Mutating a Minibinder Against an Enterobacterales Ankyrin Repeat Protein

A glycine lay in a helix at the binding site of the target, an ankyrin repeat domain-containing protein from Enterobacterales. Lacking a side chain, it let a helical, 65-residue minibinder come close to the target's backbone. All structures and binding effects described here were predicted by computer, and none was measured at the bench.

Target sequence: MDEFSLDTLKSYIEKNQTSLFYDYLIKHQLDTNINILSWCLLSIFSKSENENHQYYNLFCLVVGLFKDVNTPINGRLPLEIAYSINNIKFYIHLLLNGADPQKKNSKYKSTYEIIIKDENEKFLSYIMRYEQSLINEIQKRKSTH

Starting binder: MKGFSPEDREIVEFAMENPSYVVKLVQREAPDLAPEIIRLLAMANDSGGEDDEANREFVRLYRLV

Modelled complex:
């Protein structure tokens, strides 16, 4: 009866309605569809330039649905895209979820190489530090259960 | 979150701060429960943690994982 509509999905993203967004993906069995998830992630990135964090929770949900956060989207890695839009919060989140700064994109460049060439010390400083901090916190939370 | 034990409050707070981890964990460990747990987490995010009824059900299901 209900047909899938990209306009409906786009509306849930634009209005930042995370539960309606997820329910819509589940209803249409798209929560494991890499093409739809990639489209959603690109749409969220496009709204998140220059430290716009409005869509952070929706971003985290979509990242959670990816089997591999190192899945290229139109030849670019998600970590690389977060860097290119100048959003450190998204960039850190991807690192915490297994984004590999050494993974090569379709042009055989890693996000690490791009950041090094740009001499961007801010983004460089999070590559190792943040991964260790999350591991420690998760281990701490598991021990209280 | 009034009426929550310290442990239950920490579960909700951790999940809201680490939604990608929780999504991956529940899909791996309890695939039959995962859609409902993820929906409840999305509701918690939409309410900023203010929906005590949804949070309580989230904790109940999450503890089964």
């Amino acid at each position: 009866m209900d047909e899938f509509s990209l306009d409906t999905l786009k509306s849930y993203i634009e209005k930042n309605q995370t539960s309606l967004f997820y329910d819509y993906l589940i209803k249409h069995q798209l929560d494991t569809n890499i093409n739809i998830l990639s489209w959603c992630l690109l749409s969220i990135f496009s709204k998140s330039e220059n430290e716009n964090h409005q869509y952070y929770n929706l971003f985290c949900l979509v990242v959670g649905l990816f089997k591999d956060v190192n899945t290229p989207i139109n030849g670019r890695l998600p970590l690389e895209i977060a860097y290119s839009i100048n959003n450190i919060k998204f960039y850190i989140h991807l690192l915490l979820n297994g984004a590999d700064p050494q993974k090569k994109n379709s042009k055989y460049k890693s996000t690490y190489e791009i950041i090094i060439k740009d001499e961007n010390e801010k983004f460089l400083s999070y590559i190792m530090r943040y991964e260790q901090s999350l591991i420690n916190e998760i281990q701490k939370r598991k021990s209280t259960h | 979150m009034k009426g929550f034990s310290p442990e239950d409050r920490e579960i909700v707070e951790f999940a809201m701060e680490n939604p990608s981890y929780v999504v991956k964990l529940v899909q791996r460990e309890a695939p039959d429960l995962a859609p409902e747990i993820i929906r409840l987490l999305a509701m918690a995010n939409d309410s900023g943690g203010e929906d005590d009824e949804a949070n309580r059900e989230f904790v109940r299901l999450y503890r089964l994982v």

At the start, the binder's helix 2 lay against target C60, G64 and L65, while helix 3 crossed target T18, S19 and Y22. Each candidate carried one mutation in the binder and was compared with the template, the best design up to that point.

N45V, in helix 3, gave a predicted gain. Valine rested against target N57 as asparagine had, and binder D46 lost a hydrogen bond to target S19. These contacts did not account for the gain, although a less polar side chain may have been easier to bury. V45 entered the template.

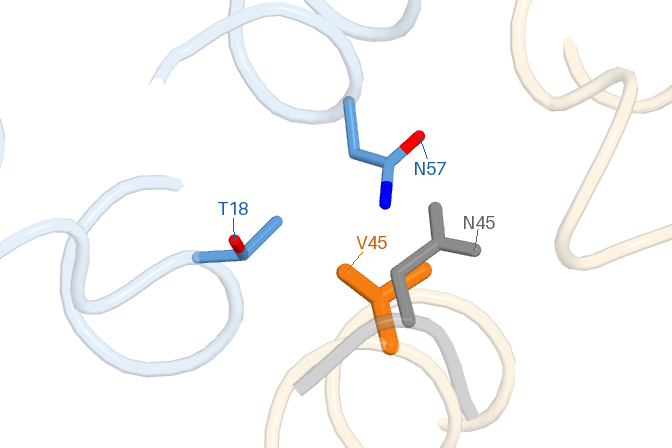
N45V beside target T18 and N57, with the old side chain gray, the new one orange and target residues blue. Each close-up shows one of several predicted models, with close polar atoms joined by dashes; only those that persist from model to model count as bonds in the text.

S20Y, in helix 2, made predicted binding far weaker. Serine had hydrogen-bonded to target H93 and the backbone of target C60, whereas the tyrosine variant could not be placed reliably. A ring probably needed more room than this close approach allowed. S20 stayed.

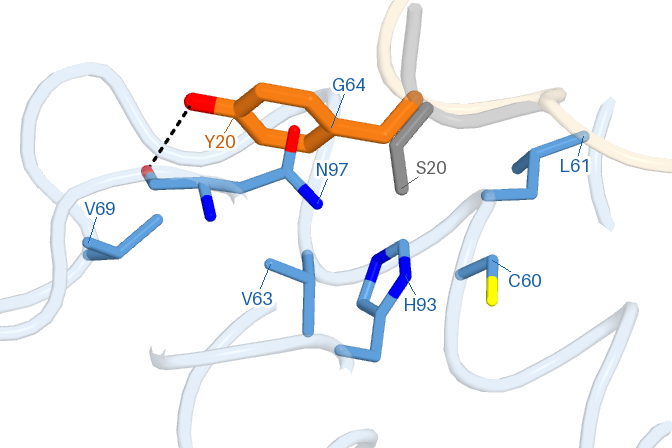
S20Y among target residues including C60, G64 and H93.

With K24R, also in helix 2, the modelled interface improved. Arginine kept lysine's hydrogen bond to the target V63 backbone and its packing against target G64, and added bonds to target N97 and the backbone of target F66. Its guanidinium group can donate in several directions, which likely suited this cluster of acceptors. R24 was carried forward.

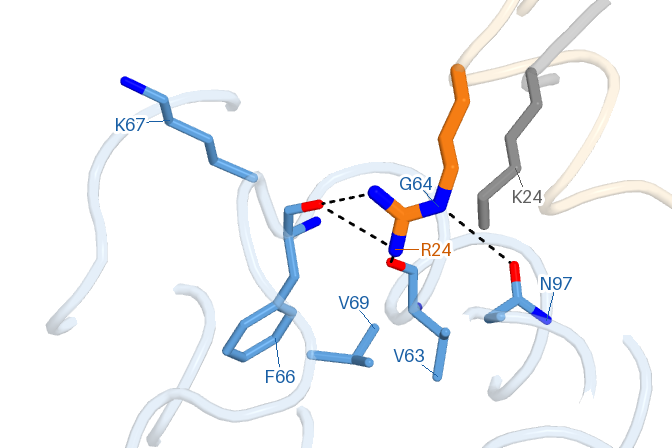
K24R with target V63, G64, F66 and N97.

F14W, in helix 1, was predicted to be neutral. Phenylalanine had leaned on target R141 and H145, while tryptophan found no lasting partner, suggesting that those contacts contributed little. The template kept F14.

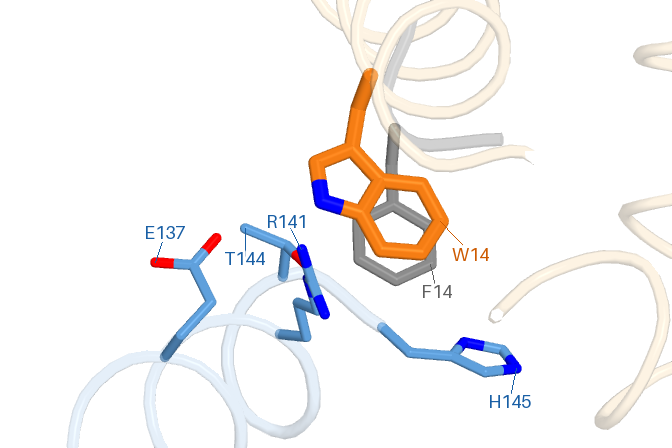
F14W near target E137, R141, T144 and H145.

M16T brought a predicted loss and was discarded. Either residue only brushed target N57, so the contacts offered no explanation. Threonine, which branches at its beta carbon, may have supported helix 1 less well than methionine.

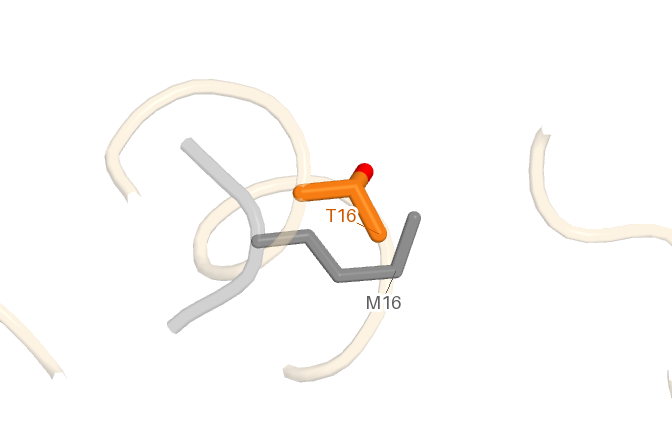
M16T, with no target residue near enough to be drawn.

L25K, in helix 2, was predicted to boost binding. Leucine had made no persistent contact with the target, and lysine merely grazed target H145. So light a touch hardly explained the gain; a charged residue may simply have suited this position's surroundings better. K25 joined the template.

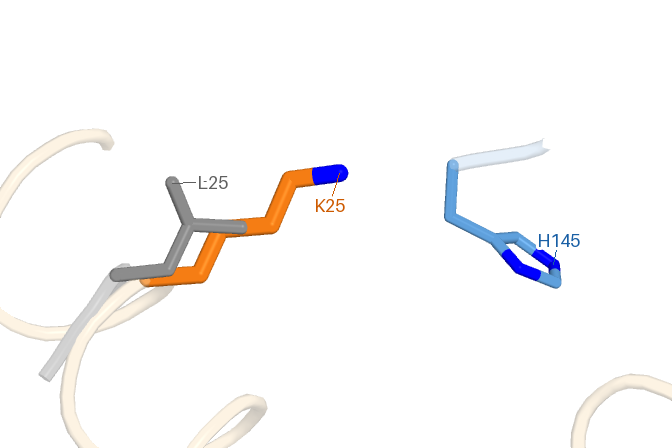
L25K alongside target H145.

I38V, in helix 3, was predicted to be deleterious. Both side chains packed against target Y22, but valine is a carbon shorter and presumably covered the ring less fully. Isoleucine was retained.

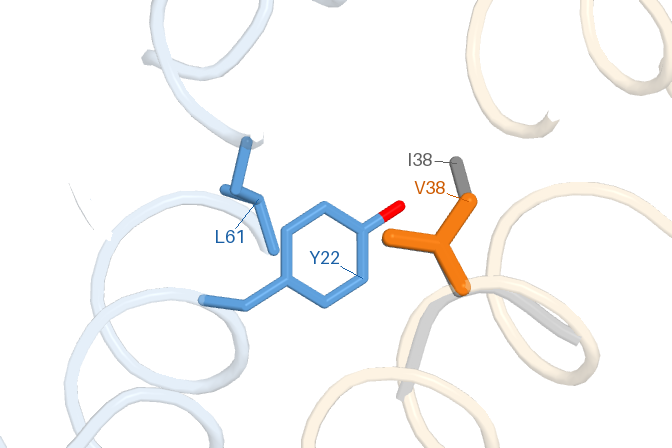
I38V next to target Y22 and L61.

P35E, earlier in the same helix, weakened predicted binding. Proline had lightly touched target Y22 and I26, while glutamate settled against I26. A carboxylate beside a hydrocarbon side chain can lose water without gaining a polar partner, a plausible cost here. The candidate was dropped.

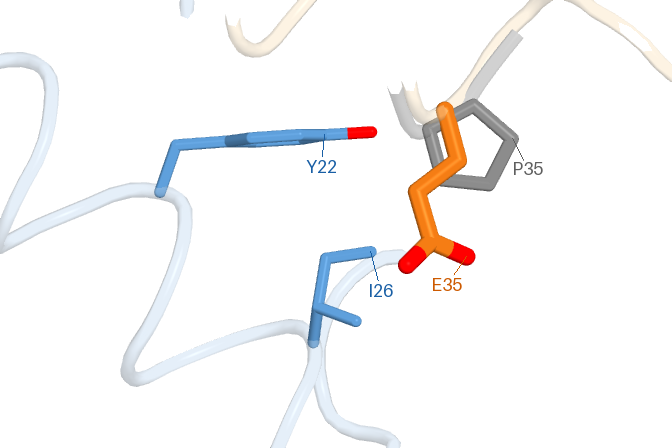
P35E with target Y22 and I26.

With R24Y, the modelled interface deteriorated sharply. Tyrosine only skimmed target G64, F66 and K67, and arginine's hydrogen bonds to target V63, F66 and N97 disappeared. The order of arginine, then lysine, then tyrosine suggested that this position rewarded flexible reach and hydrogen-bond donors. R24 remained.

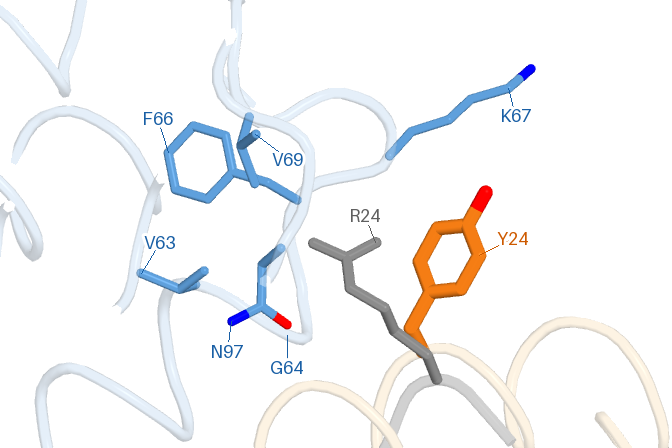
R24Y amid target V63, G64, F66, K67 and N97.

S20L produced a large predicted loss and was rejected. No dependable bound arrangement emerged, and leucine has no hydroxyl to reproduce serine's bonds to target C60 and H93. As tyrosine had also fared badly, the position appeared to need a small polar residue, though these variants did not separate size from bonding.

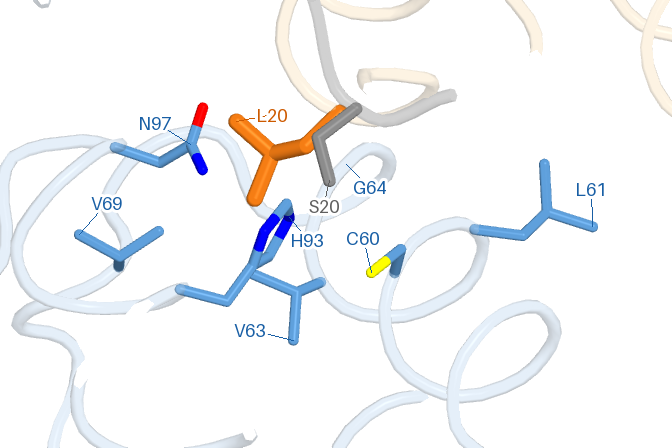
S20L with target C60, L61, G64 and H93.

I38Y was predicted to diminish binding greatly. Isoleucine had sat against target Y22, but the tyrosine candidate's placement was too uncertain to assign contacts. With both smaller valine and bulkier tyrosine disfavored, the space seemed closely matched to isoleucine, which stayed.

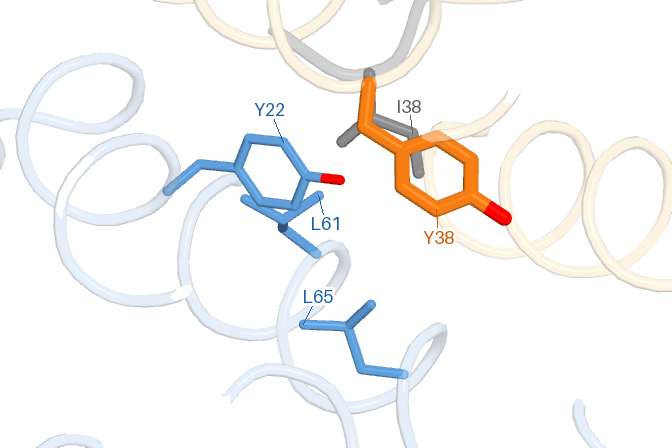
I38Y near target Y22, L61 and L65.

For Q27E, in helix 2, predicted binding was weaker. Glutamine had made glancing contact with target G64 and L65, whereas glutamate put a negative charge near target D31. Repulsion likely outweighed a new hydrogen bond from binder S20 to the target G64 backbone. The template kept Q27.

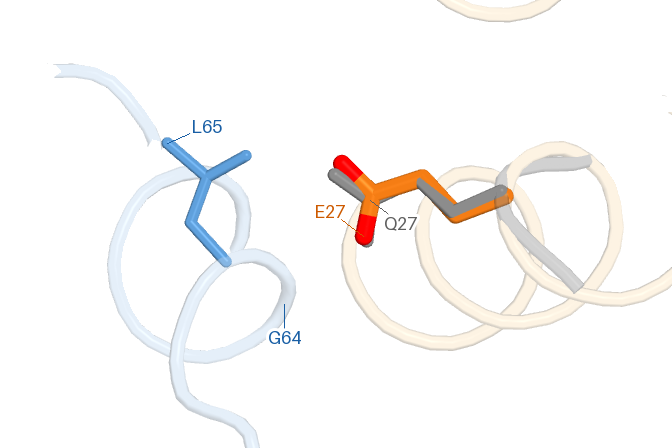
Q27E beside target G64 and L65.

F14T led to a predicted loss and was set aside. Phenylalanine packed against target H145 in this template, and threonine held no stable contact. Yet tryptophan had lost contact without penalty, so the cause may have lain within the binder, where a large aromatic residue could support helix 1 better than threonine.

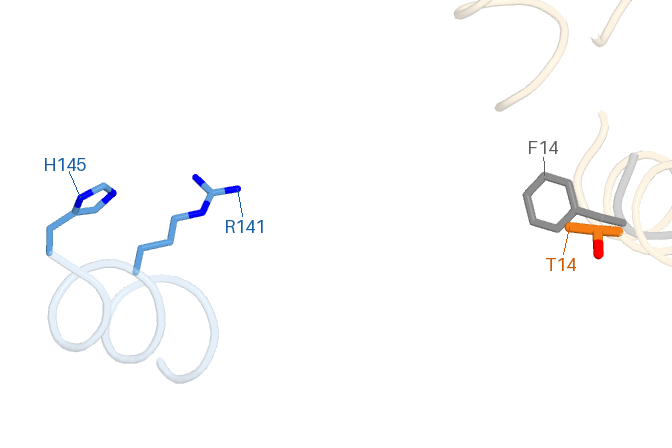
F14T with target R141 and H145.

D46H, in helix 3, was predicted to be strongly deleterious. Aspartate had hydrogen-bonded to the backbone of target T18 and S19 and to the T18 side chain; with histidine, the binder's position on the target became uncertain. Backbone NH groups at the start of a helix welcome a carboxylate, and histidine probably could not supply that cap. D46 was kept.

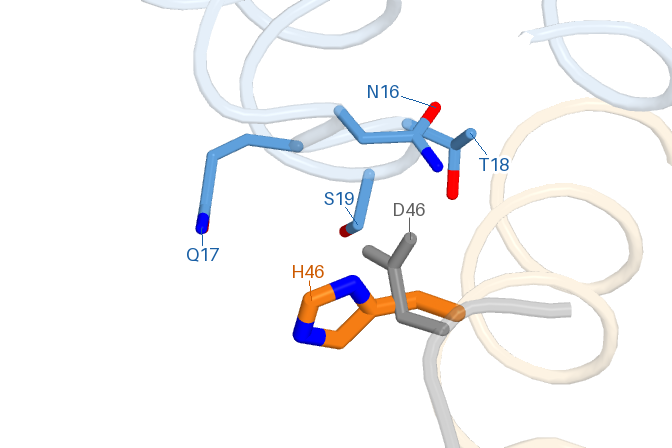
D46H by target N16, Q17, T18 and S19.

P19I, in helix 2, was predicted to be beneficial. Proline had packed against target C60 alone, while isoleucine also reached target N57 and L61. The larger hydrophobic side chain apparently filled space along that target helix. I19 was adopted.

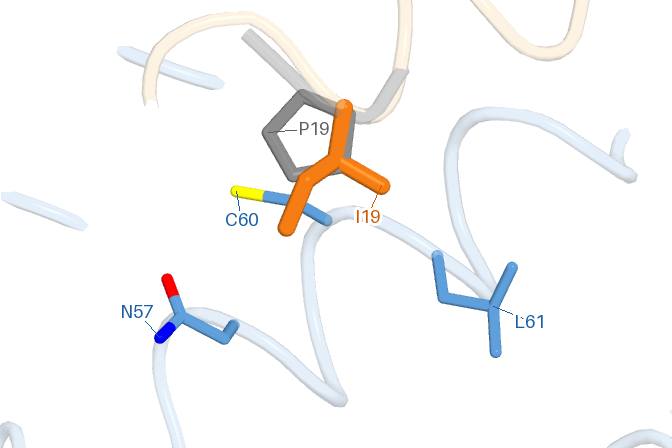
P19I with target N57, C60 and L61.

A42V, in helix 3, left predicted binding essentially unchanged. Valine preserved alanine's contacts with target T18 and S19 and extended to target Y22 and L61. Crowding or a lower helix propensity may have offset the added packing. A42 stayed.

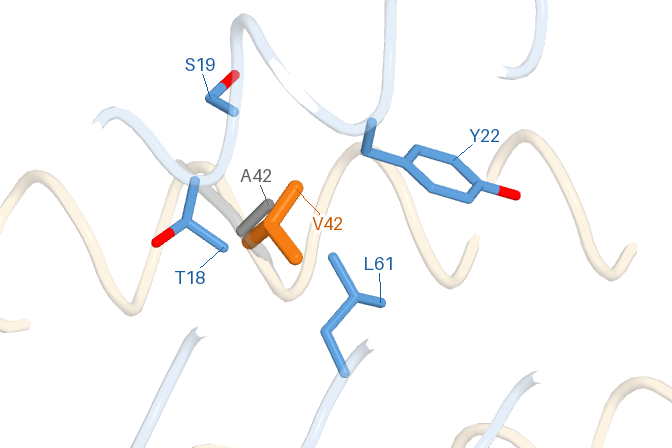
A42V among target T18, S19, Y22 and L61.

I19L gave neither a clear predicted gain nor a loss. Leucine gave up isoleucine's contact with target N57 but held target C60 and L61, suggesting that reaching L61 mattered more to the advantage over proline. The template retained I19.

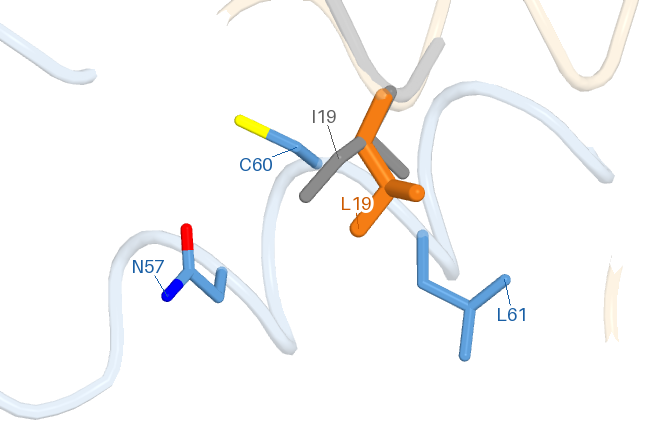
I19L alongside target N57, C60 and L61.

The best design combined P19I, K24R, L25K and N45V. Its predicted binding was far stronger than that of the starting binder, and its interface was modelled with confidence.

Final binder: MKGFSPEDREIVEFAMENISYVVRKVQREAPDLAPEIIRLLAMAVDSGGEDDEANREFVRLYRLV

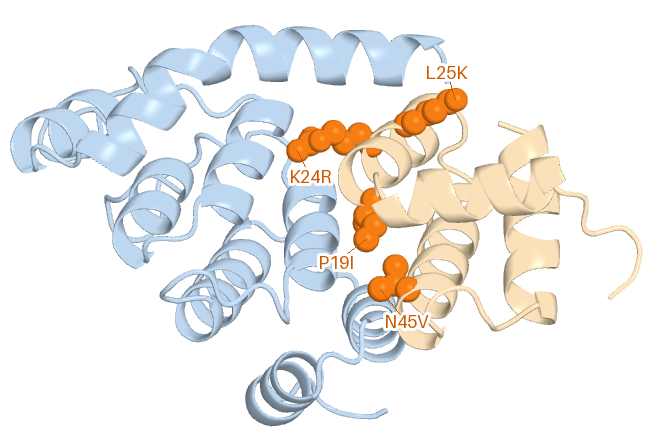
The final complex, with the target pale blue, the binder pale orange and the side chains changed from the start as orange spheres.

Against this target, the predictions favored a binder with well-fitted hydrogen bonds to the target backbone. That meant a small serine at binder position 20 for target C60 and nearby H93, arginine at 24 for target V63, F66 and nearby N97, and aspartate at 46 for the target helix beginning at T18. Around these, they favored aliphatic side chains of matched size: isoleucine or leucine at 19 against target C60 and L61, isoleucine at 38 against target Y22, and valine at 45 beside target N57.

At the margins, the predictions preferred an aromatic residue at binder position 14, methionine at 16 and lysine at 25, for reasons the contacts left unclear. They disfavored glutamate near target D31 or I26 and, above all, bulky replacements at binder positions 20 and 38 or rings in place of the charged, hydrogen-bonding side chains at 24 and 46.